Mutating a nanobody against a Chloroflexota response regulator

The target was a response regulator from Chloroflexota, possibly just one domain of it: MADAIMIVDDDRDFRTTLHEISQDEGWGVVSTEDGYQAIQLASMSPFDLVFMDIRMPGIDGVETFLKIKETLPECMVVMMTGHADQSLIKKALREGAITCLRKPVSIEQVLEIASKALPQR

The starting nanobody (VHH) was: QVQLVESGGGSVQPGGSLRLSCVVSGYTGSPNIVGWFRQVPGKGLEWVSGIWILVSKAYYADSVKGRFTISQDNAKNTVYLQMNSLKPEDTAMYYCAALLYDYYSGTNNVYWGKGTQVTVSS

The predicted pose of the binder on its target:
């Protein structure tokens, strides 16, 4: 029973804190700072859940999610957003993102969603 | 610094078996993921199998499921790929890759081995 998450966020402090806490929970965790790398990592191993910035330089979170779904159709995504970009939020939810969380996103919110989304151990 | 070294390749007849090894050195701690990829000259890389080290979860491409088994020996920082019932289409250069967490960047970085040749022919 693997609980595997990917964290895609360009904020190093948030990303590293979440990575370490999630590993302490016993989850498989990988982290990256951009959508192109996220797509590459998704081609290298299955993931159950991705926490992803909706707005990123180059490729946005929705396009990143669509590319990841080509490889991992069962992968769940939670988007993280700053000030509302209503068109991206609506697109993300239409394309099947579980939800969108407004930044600042607390570590507790992420852990609660992950614990509910991943199988019991 | 970080090095991935594959071994165990060779030539075998169809129906035979080989066991590949991938040793990860120069890294303090355990990799998050170790995976196997293969490449036939002139074609792209094909993902074969992977294992999440910390949760001991293995995954396989459909083309090898039931024939290949990935396993780990964490005391030796080694991942194995047991390849049974080998077919001519399994002929390829096999590479291991590891996703290692880089404390300074806070990201997982990908490291590749140099590959080991597997040839399956009559």
């Amino acid at each position: 029973m693997a609980d595997a998450i990917m964290i895609v966020d360009d904020d190093r402090d948030f990303r590293t804190t979440l990575h370490e806490i999630s590993q302490d929970e016993g989850w498989g965790v990988v982290s990256t700072e951009d959508g192109y790398q996220a797509i590459q990592l998704a081609s290298m191993s299955p993931f159950d859940l991705v926490f992803m910035d909706i707005r990123m330089p180059g490729i946005d979170g929705v396009e990143t999610f669509l590319k990841i779904k080509e490889t991992l159709p069962e992968c769940m995504v939670v988007m993280m957003t700053g000030h509302a970009d209503q068109s991206l939020i609506k697109k993300a939810l239409r394309e099947g993102a579980i939800t969108c969380l407004r930044k600042p996103v607390s570590i507790e919110q992420v852990l609660e969603i992950a614990s509910k989304a991943l199988p019991q151990r | 610094q970080v090095q991935l070294v594959e071994s165990g390749g060779g030539s075998v007849q169809p129906g035979g078996s080989l066991r590949l090894s991938c040793v990860v050195s120069g890294y303090t701690g355990s990799p998050n993921i170790v995976g196997w990829f293969r490449q036939v000259p002139g074609k792209g890389l094909e993902w074969v199998s992977g294992i999440w080290i910390l949760v001991s979860k293995a995954y396989y491409a459909d083309s090898v499921k039931g024939r290949f088994t990935i396993s780990q020996d964490n005391a030796k920082n080694t991942v194995y790929l047991q390849m049974n019932s080998l077919k001519p289409e399994d002929t390829a250069m096999y590479y291991c890759a590891a996703l290692l967490y880089d404390y300074y960047s806070g990201t997982n970085n990908v490291y590749w081995g140099k590959g080991t040749q597997v040839t399956v022919s009559s």

Residues are numbered sequentially along each chain, without an antibody numbering scheme. The site centred on the target strand running from G28 to T32. To one side lay a helix carrying R12, R15, H19 and Q23, and to the other lay helical L41 and M44, followed by the loop from S45 to F47. The nanobody covered this surface with all three CDRs and its framework residues F37 and W47. All structures and binding effects described here were computed, and none was measured.

The first variant combined S105Y and T107W in CDR3 and ranked worse than the starting design. Binder S105 had hydrogen bonded through its backbone to target R15, while T107 had rested against target T32 and E33. The variant could not be placed reliably on the target. Two large aromatics may have crowded this stretch, but their effects could not be separated.

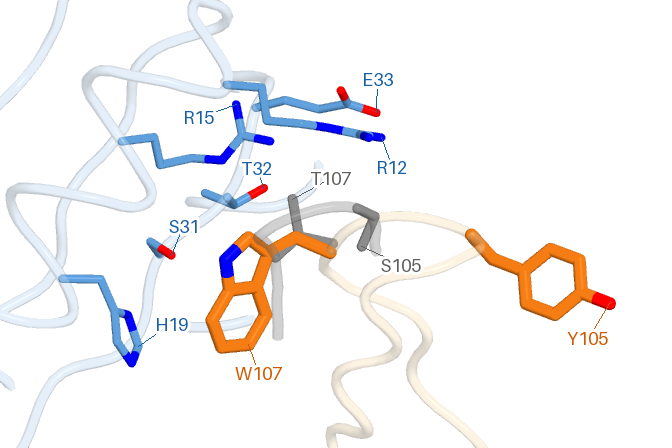
S105Y and T107W near target R12, R15, H19 and S31 to E33, with old side chains gray, new ones orange and target residues blue. Only one of the repeated predictions is pictured each time, with dashes for its possible hydrogen bonds; the text counts only contacts that most of the models share.

Y101P, also in CDR3, was predicted to diminish binding. The tyrosine had lain against target H19, and no dependable pose emerged with proline. Proline both removes the aromatic ring and restricts the backbone, and either change could have mattered.

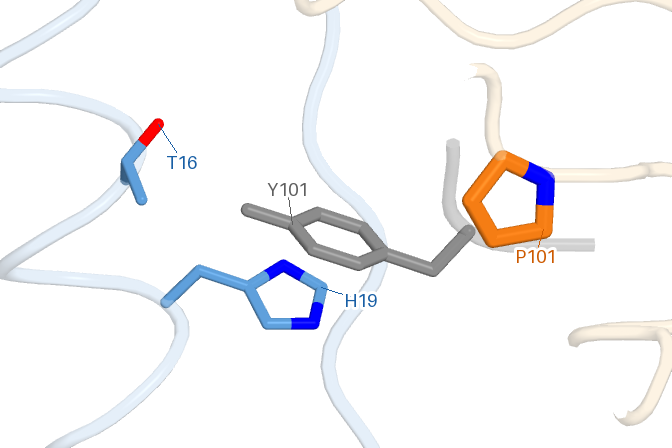
Y101P beside target T16 and H19.

With S105G, the ranking stayed about the same. Glycine kept the backbone hydrogen bond to target R15, which suggested that the serine hydroxyl added little. The mutation was not carried forward.

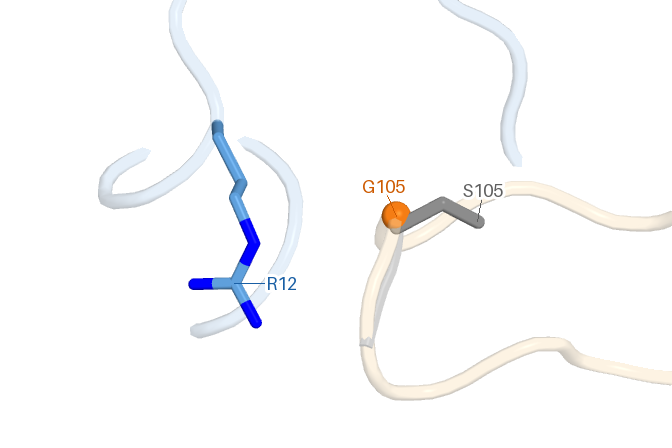
S105G beside target R12.

L99R in CDR3 ranked far worse. The leucine had sat against target V30, L41 and M44, a hydrophobic patch spanning strand and helix. There was no trustworthy model of the arginine complex, but a long, charged side chain would plausibly be costly to bury among those residues.

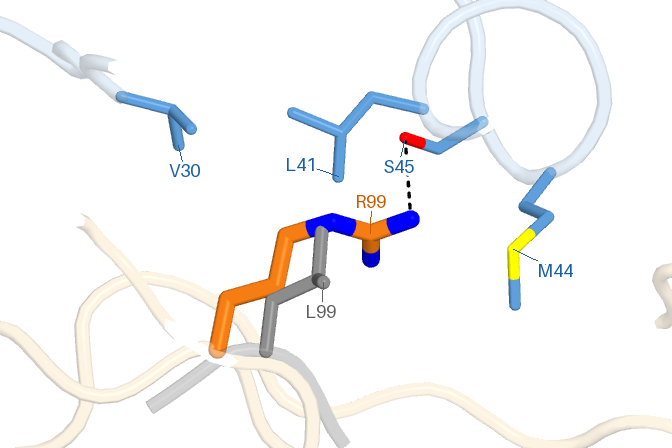
L99R with target V30, L41, M44 and S45.

The CDR3 mutation G106L was predicted to diminish binding sharply. The glycine backbone had hydrogen bonded to target R15, and with leucine the binding mode became uncertain. Glycine fits tight spaces and adopts backbone angles that other residues resist, and the loop may have needed either property here.

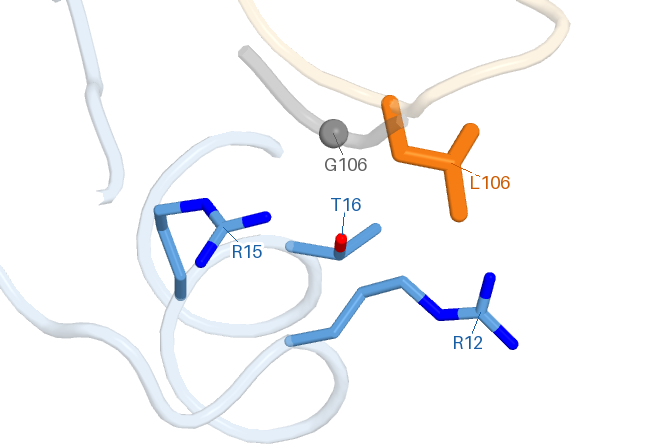
G106L near target R12, R15 and T16.

Pairing L54F in CDR2 with N108S in CDR3 gave a variant that ranked worse. Binder L54 had touched target Q23. Binder N108 had leaned on target V30 and hydrogen bonded to the backbone of target S31, partly through its own backbone. With two changes and no reliable pose, the loss could not be assigned to either.

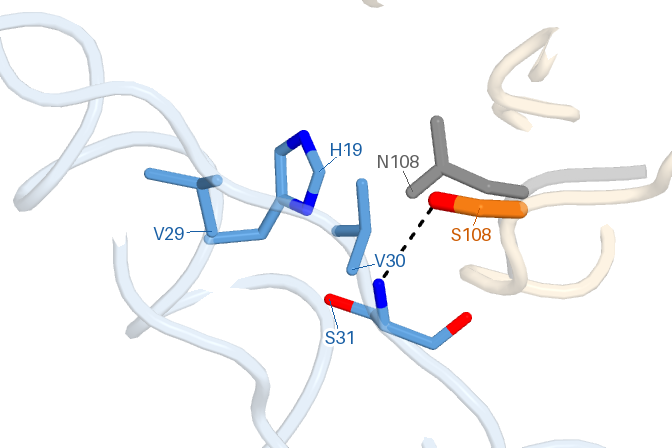
N108S with target H19, V29, V30 and S31.

T107H on its own ranked far worse. The threonine had fitted against target T32 and E33 at the end of the strand, and the histidine variant found no convincing placement. Together with the earlier variant containing tryptophan, this suggested that a compact side chain suited the position better than a ring.

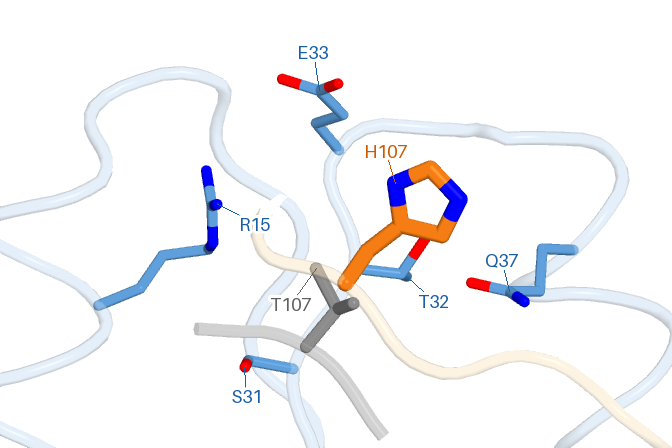
T107H among target R15, S31, T32, E33 and Q37.

Y104E in CDR3 left predicted binding essentially unchanged and was not kept. Both residues hydrogen bonded to target R12 through the backbone. A glutamate near an arginine might have formed a salt bridge, but none appeared, so the main chain seemed to be what counted here.

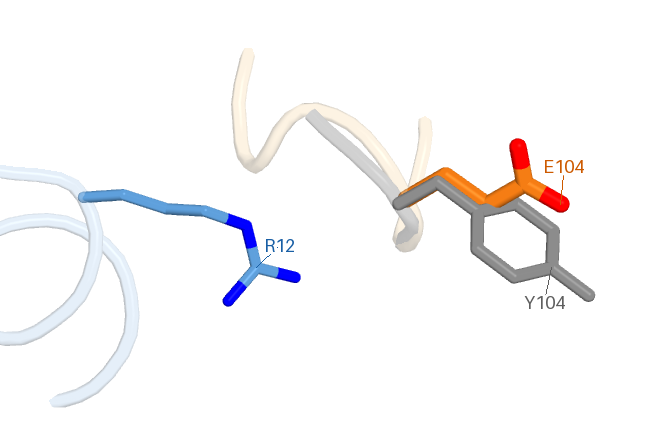
Y104E next to target R12.

G106H ranked worse than the starting design. In place of the glycine's backbone hydrogen bond to target R15, there was no well-defined interface to inspect. Histidine and leucine differ considerably in polarity, so their shared result pointed toward bulk or backbone geometry.

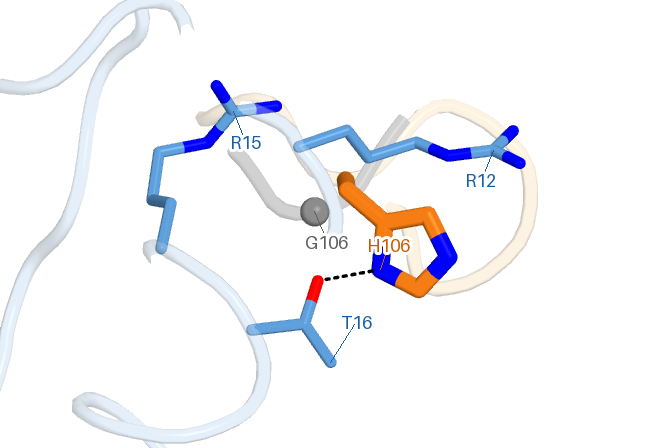
G106H near target R12, R15 and T16.

Y59R in CDR2, together with Y101I, was predicted to diminish binding greatly. Binder Y59 had lain against target P46, a common pairing of aromatic ring and proline, and Y101 against target H19. Both rings were removed at once and the pose was unresolved, so neither mutation could be singled out.

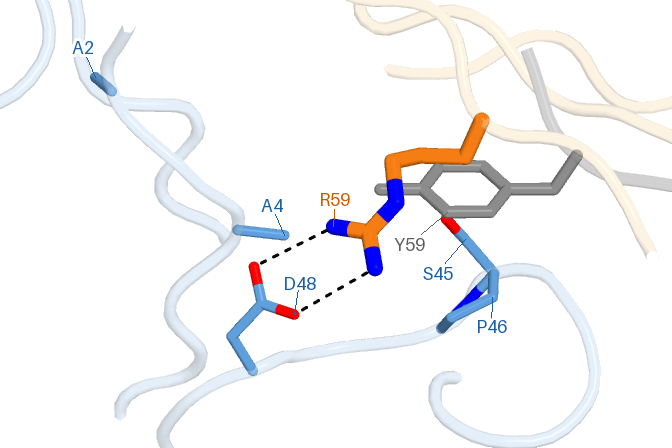
Y59R with target A2, A4, S45, P46 and D48.

A variant carrying I33R in CDR1 and Y101K ranked far worse. Binder I33 had contacted target V30 and S45, and Y101 had contacted target H19. Introducing positive charges at two packing positions may have been unfavorable, though no credible pose was available to support that reading. The starting design remained the running best.

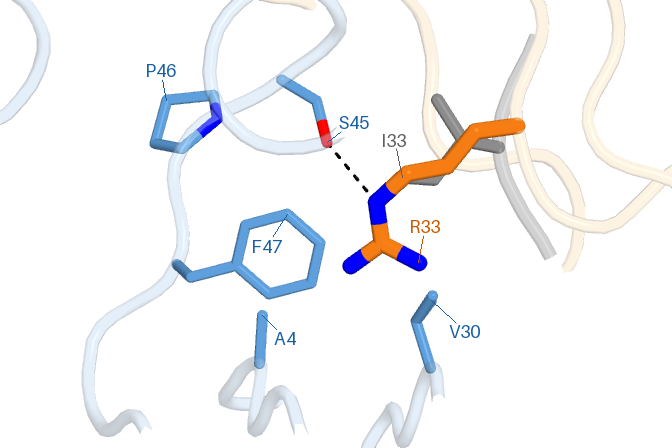
I33R with target A4, V30, S45, P46 and F47.

Y101V ranked better and became the running best. The valine met target V30, whereas the tyrosine had met H19, and other contacts moved too. Binder V55 gained contact with target G28, and binder Y103 reached target T16 and made a backbone hydrogen bond to R15. Meanwhile, binder N32 lost its hydrogen bonds to target Q23 and V29, and binder L54 left Q23. The gain may have reflected this broader rearrangement as much as the new hydrophobic contact.

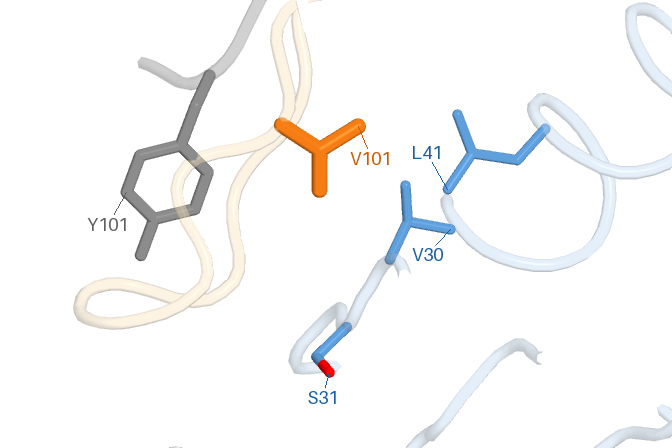
Y101V near target V30, S31 and L41, with the old binder laid onto the new pose.

On that background, L99A and N108D together were predicted to boost binding, and both were carried forward. Binder L99 had been in contact with target L41 and M44, while alanine only grazed those residues and V30. In the Y101V design, binder N108 had hydrogen bonded to target T32 and Q37 and touched L41. The pose now shifted, and D108 lay against target V30 and L41 and bonded to the backbone of S31, recovering the main-chain pairing seen at the start.

Binder I33 also gained contacts with target V30 and M44, and binder W47 hydrogen bonded to the M44 backbone. Binder V101 left target V30, and Y103 lost its bond to target R15. A smaller residue at 99 may have let the nanobody settle differently on the hydrophobic patch, but neither mutation was tested alone, so the credit belonged to the pair.

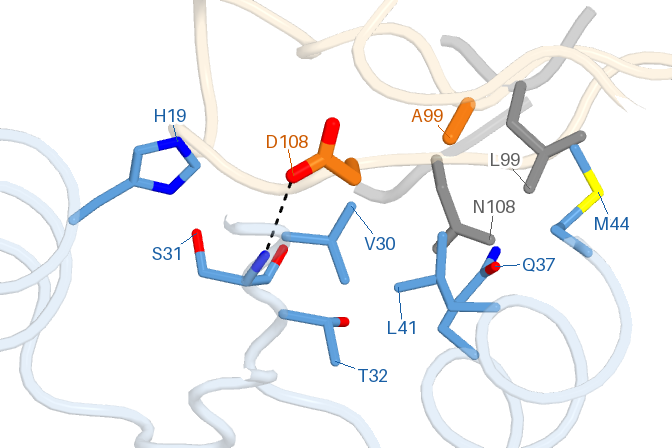
L99A and N108D with target H19, V30, S31, T32, Q37, L41 and M44.

G35F, at the end of CDR1, ranked far worse than the new running best. The glycine had only brushed target M44, and the phenylalanine variant had no reliable pose. What looked like spare room beside a hydrophobic residue may have been space that M44 needed.

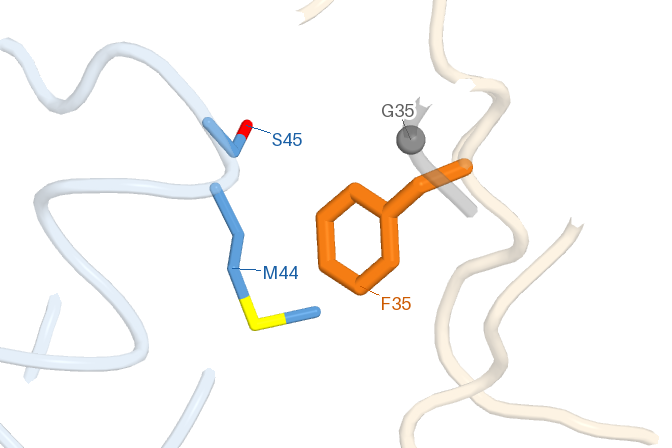
G35F beside target M44 and S45.

The CDR2 charge reversal K57E was predicted to diminish binding. In the running best, the lysine formed a salt bridge with target D3, whereas glutamate merely touched target A2. Binder W52 and Y59 also lost hydrogen bonds to the target backbone at P46 and M1, respectively, although binder N32, I33 and W47 gained some packing. Replacing an attraction to D3 with a like charge was the simplest explanation.

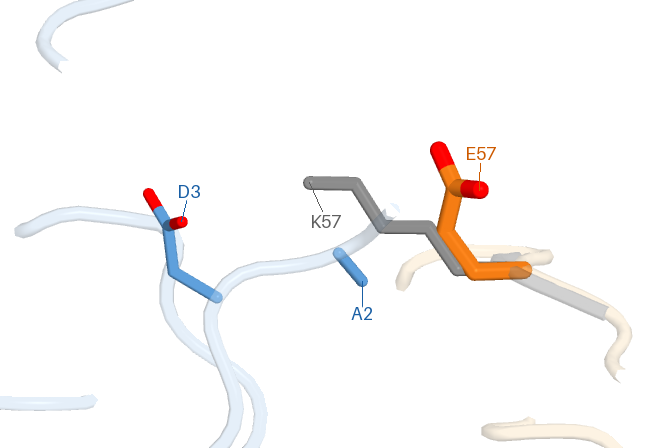
K57E with target A2 and D3.

N32D in CDR1 ranked about level with the running best and was not adopted. The asparagine had been only loosely near target H19, Q23, V29 and V30, and the aspartate settled against V30. Elsewhere, binder Y59 traded target M1 for A4 and D48, and binder W52 lost its bond to the target P46 backbone. These exchanges appeared roughly to cancel.

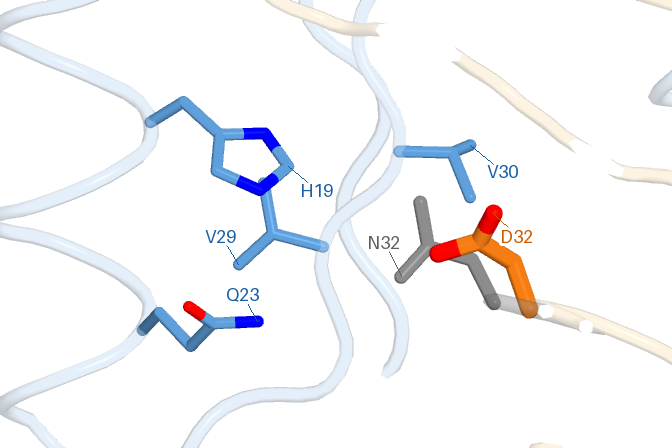
N32D with target H19, Q23, V29 and V30.

For G35W, the prediction was greatly diminished binding. Where glycine had hardly reached target M44, tryptophan pressed against M44 and S45 and hydrogen bonded to both, and some new contacts formed elsewhere. However, binder I33 lost its contact with target M44, W47 its bond to the M44 backbone, and W52 its bond to target S45. The large ring seemed to displace interactions worth more than those it added, consistent with the phenylalanine result.

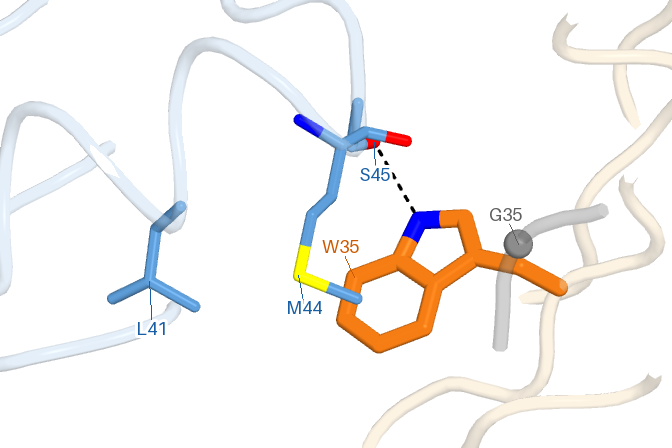
G35W with target L41, M44 and S45.

V101Y, which restored the original tyrosine, ranked better and was kept. Since the shift in pose, the valine had lacked any consistent contact with the target. Tyrosine again lay against target H19, while binder N32 regained its hydrogen bond to the target V29 backbone and binder G106 its backbone bond to target R15. The preference at 101 therefore depended on its surroundings: valine ranked better alongside L99 and N108, and tyrosine alongside A99 and D108.

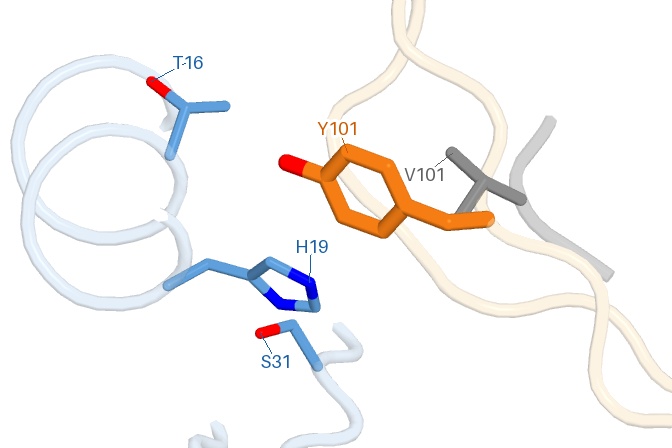
V101Y near target T16, H19 and S31.

That variant was the best design overall: QVQLVESGGGSVQPGGSLRLSCVVSGYTGSPNIVGWFRQVPGKGLEWVSGIWILVSKAYYADSVKGRFTISQDNAKNTVYLQMNSLKPEDTAMYYCAAALYDYYSGTDNVYWGKGTQVTVSS

It differed from the starting nanobody only by L99A and N108D, yet it ranked far better, and its interface was predicted with confidence.

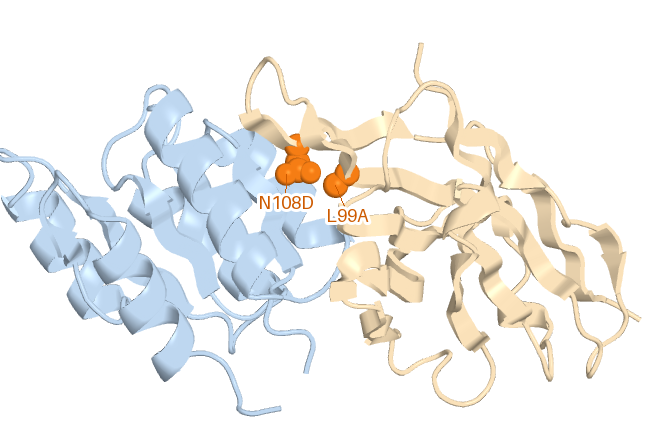
The whole final complex, with the target pale blue, the binder pale orange and the side chains changed by L99A and N108D as orange spheres.

Taken together, the predictions favored a binder that covered target V30, L41 and M44 with hydrophobic side chains without overfilling the space. Binder I33, F37, A97 and V110 gathered around M44, W47 bonded to its backbone, and W52 spanned the target strand and the S45 to F47 loop. The preferred CDR3 combined a small alanine at 99 with an aspartate at 108 bonded to the target S31 backbone and, in that setting, a tyrosine at 101 against target H19. Binder residues 103 to 106 held target R12 and R15 through their main chain, which tolerated Y104E and S105G but did best with glycine at 106.

The predictions also favored keeping a compact threonine at binder position 107 and a positive charge at 57, with Y59 retained against target P46. They argued against bulky residues at binder positions 35, 106 and 107, arginine at 99, proline at 101 and glutamate at 57. Arginines at 33 and 59 looked unpromising as well, although each was only tried alongside another mutation.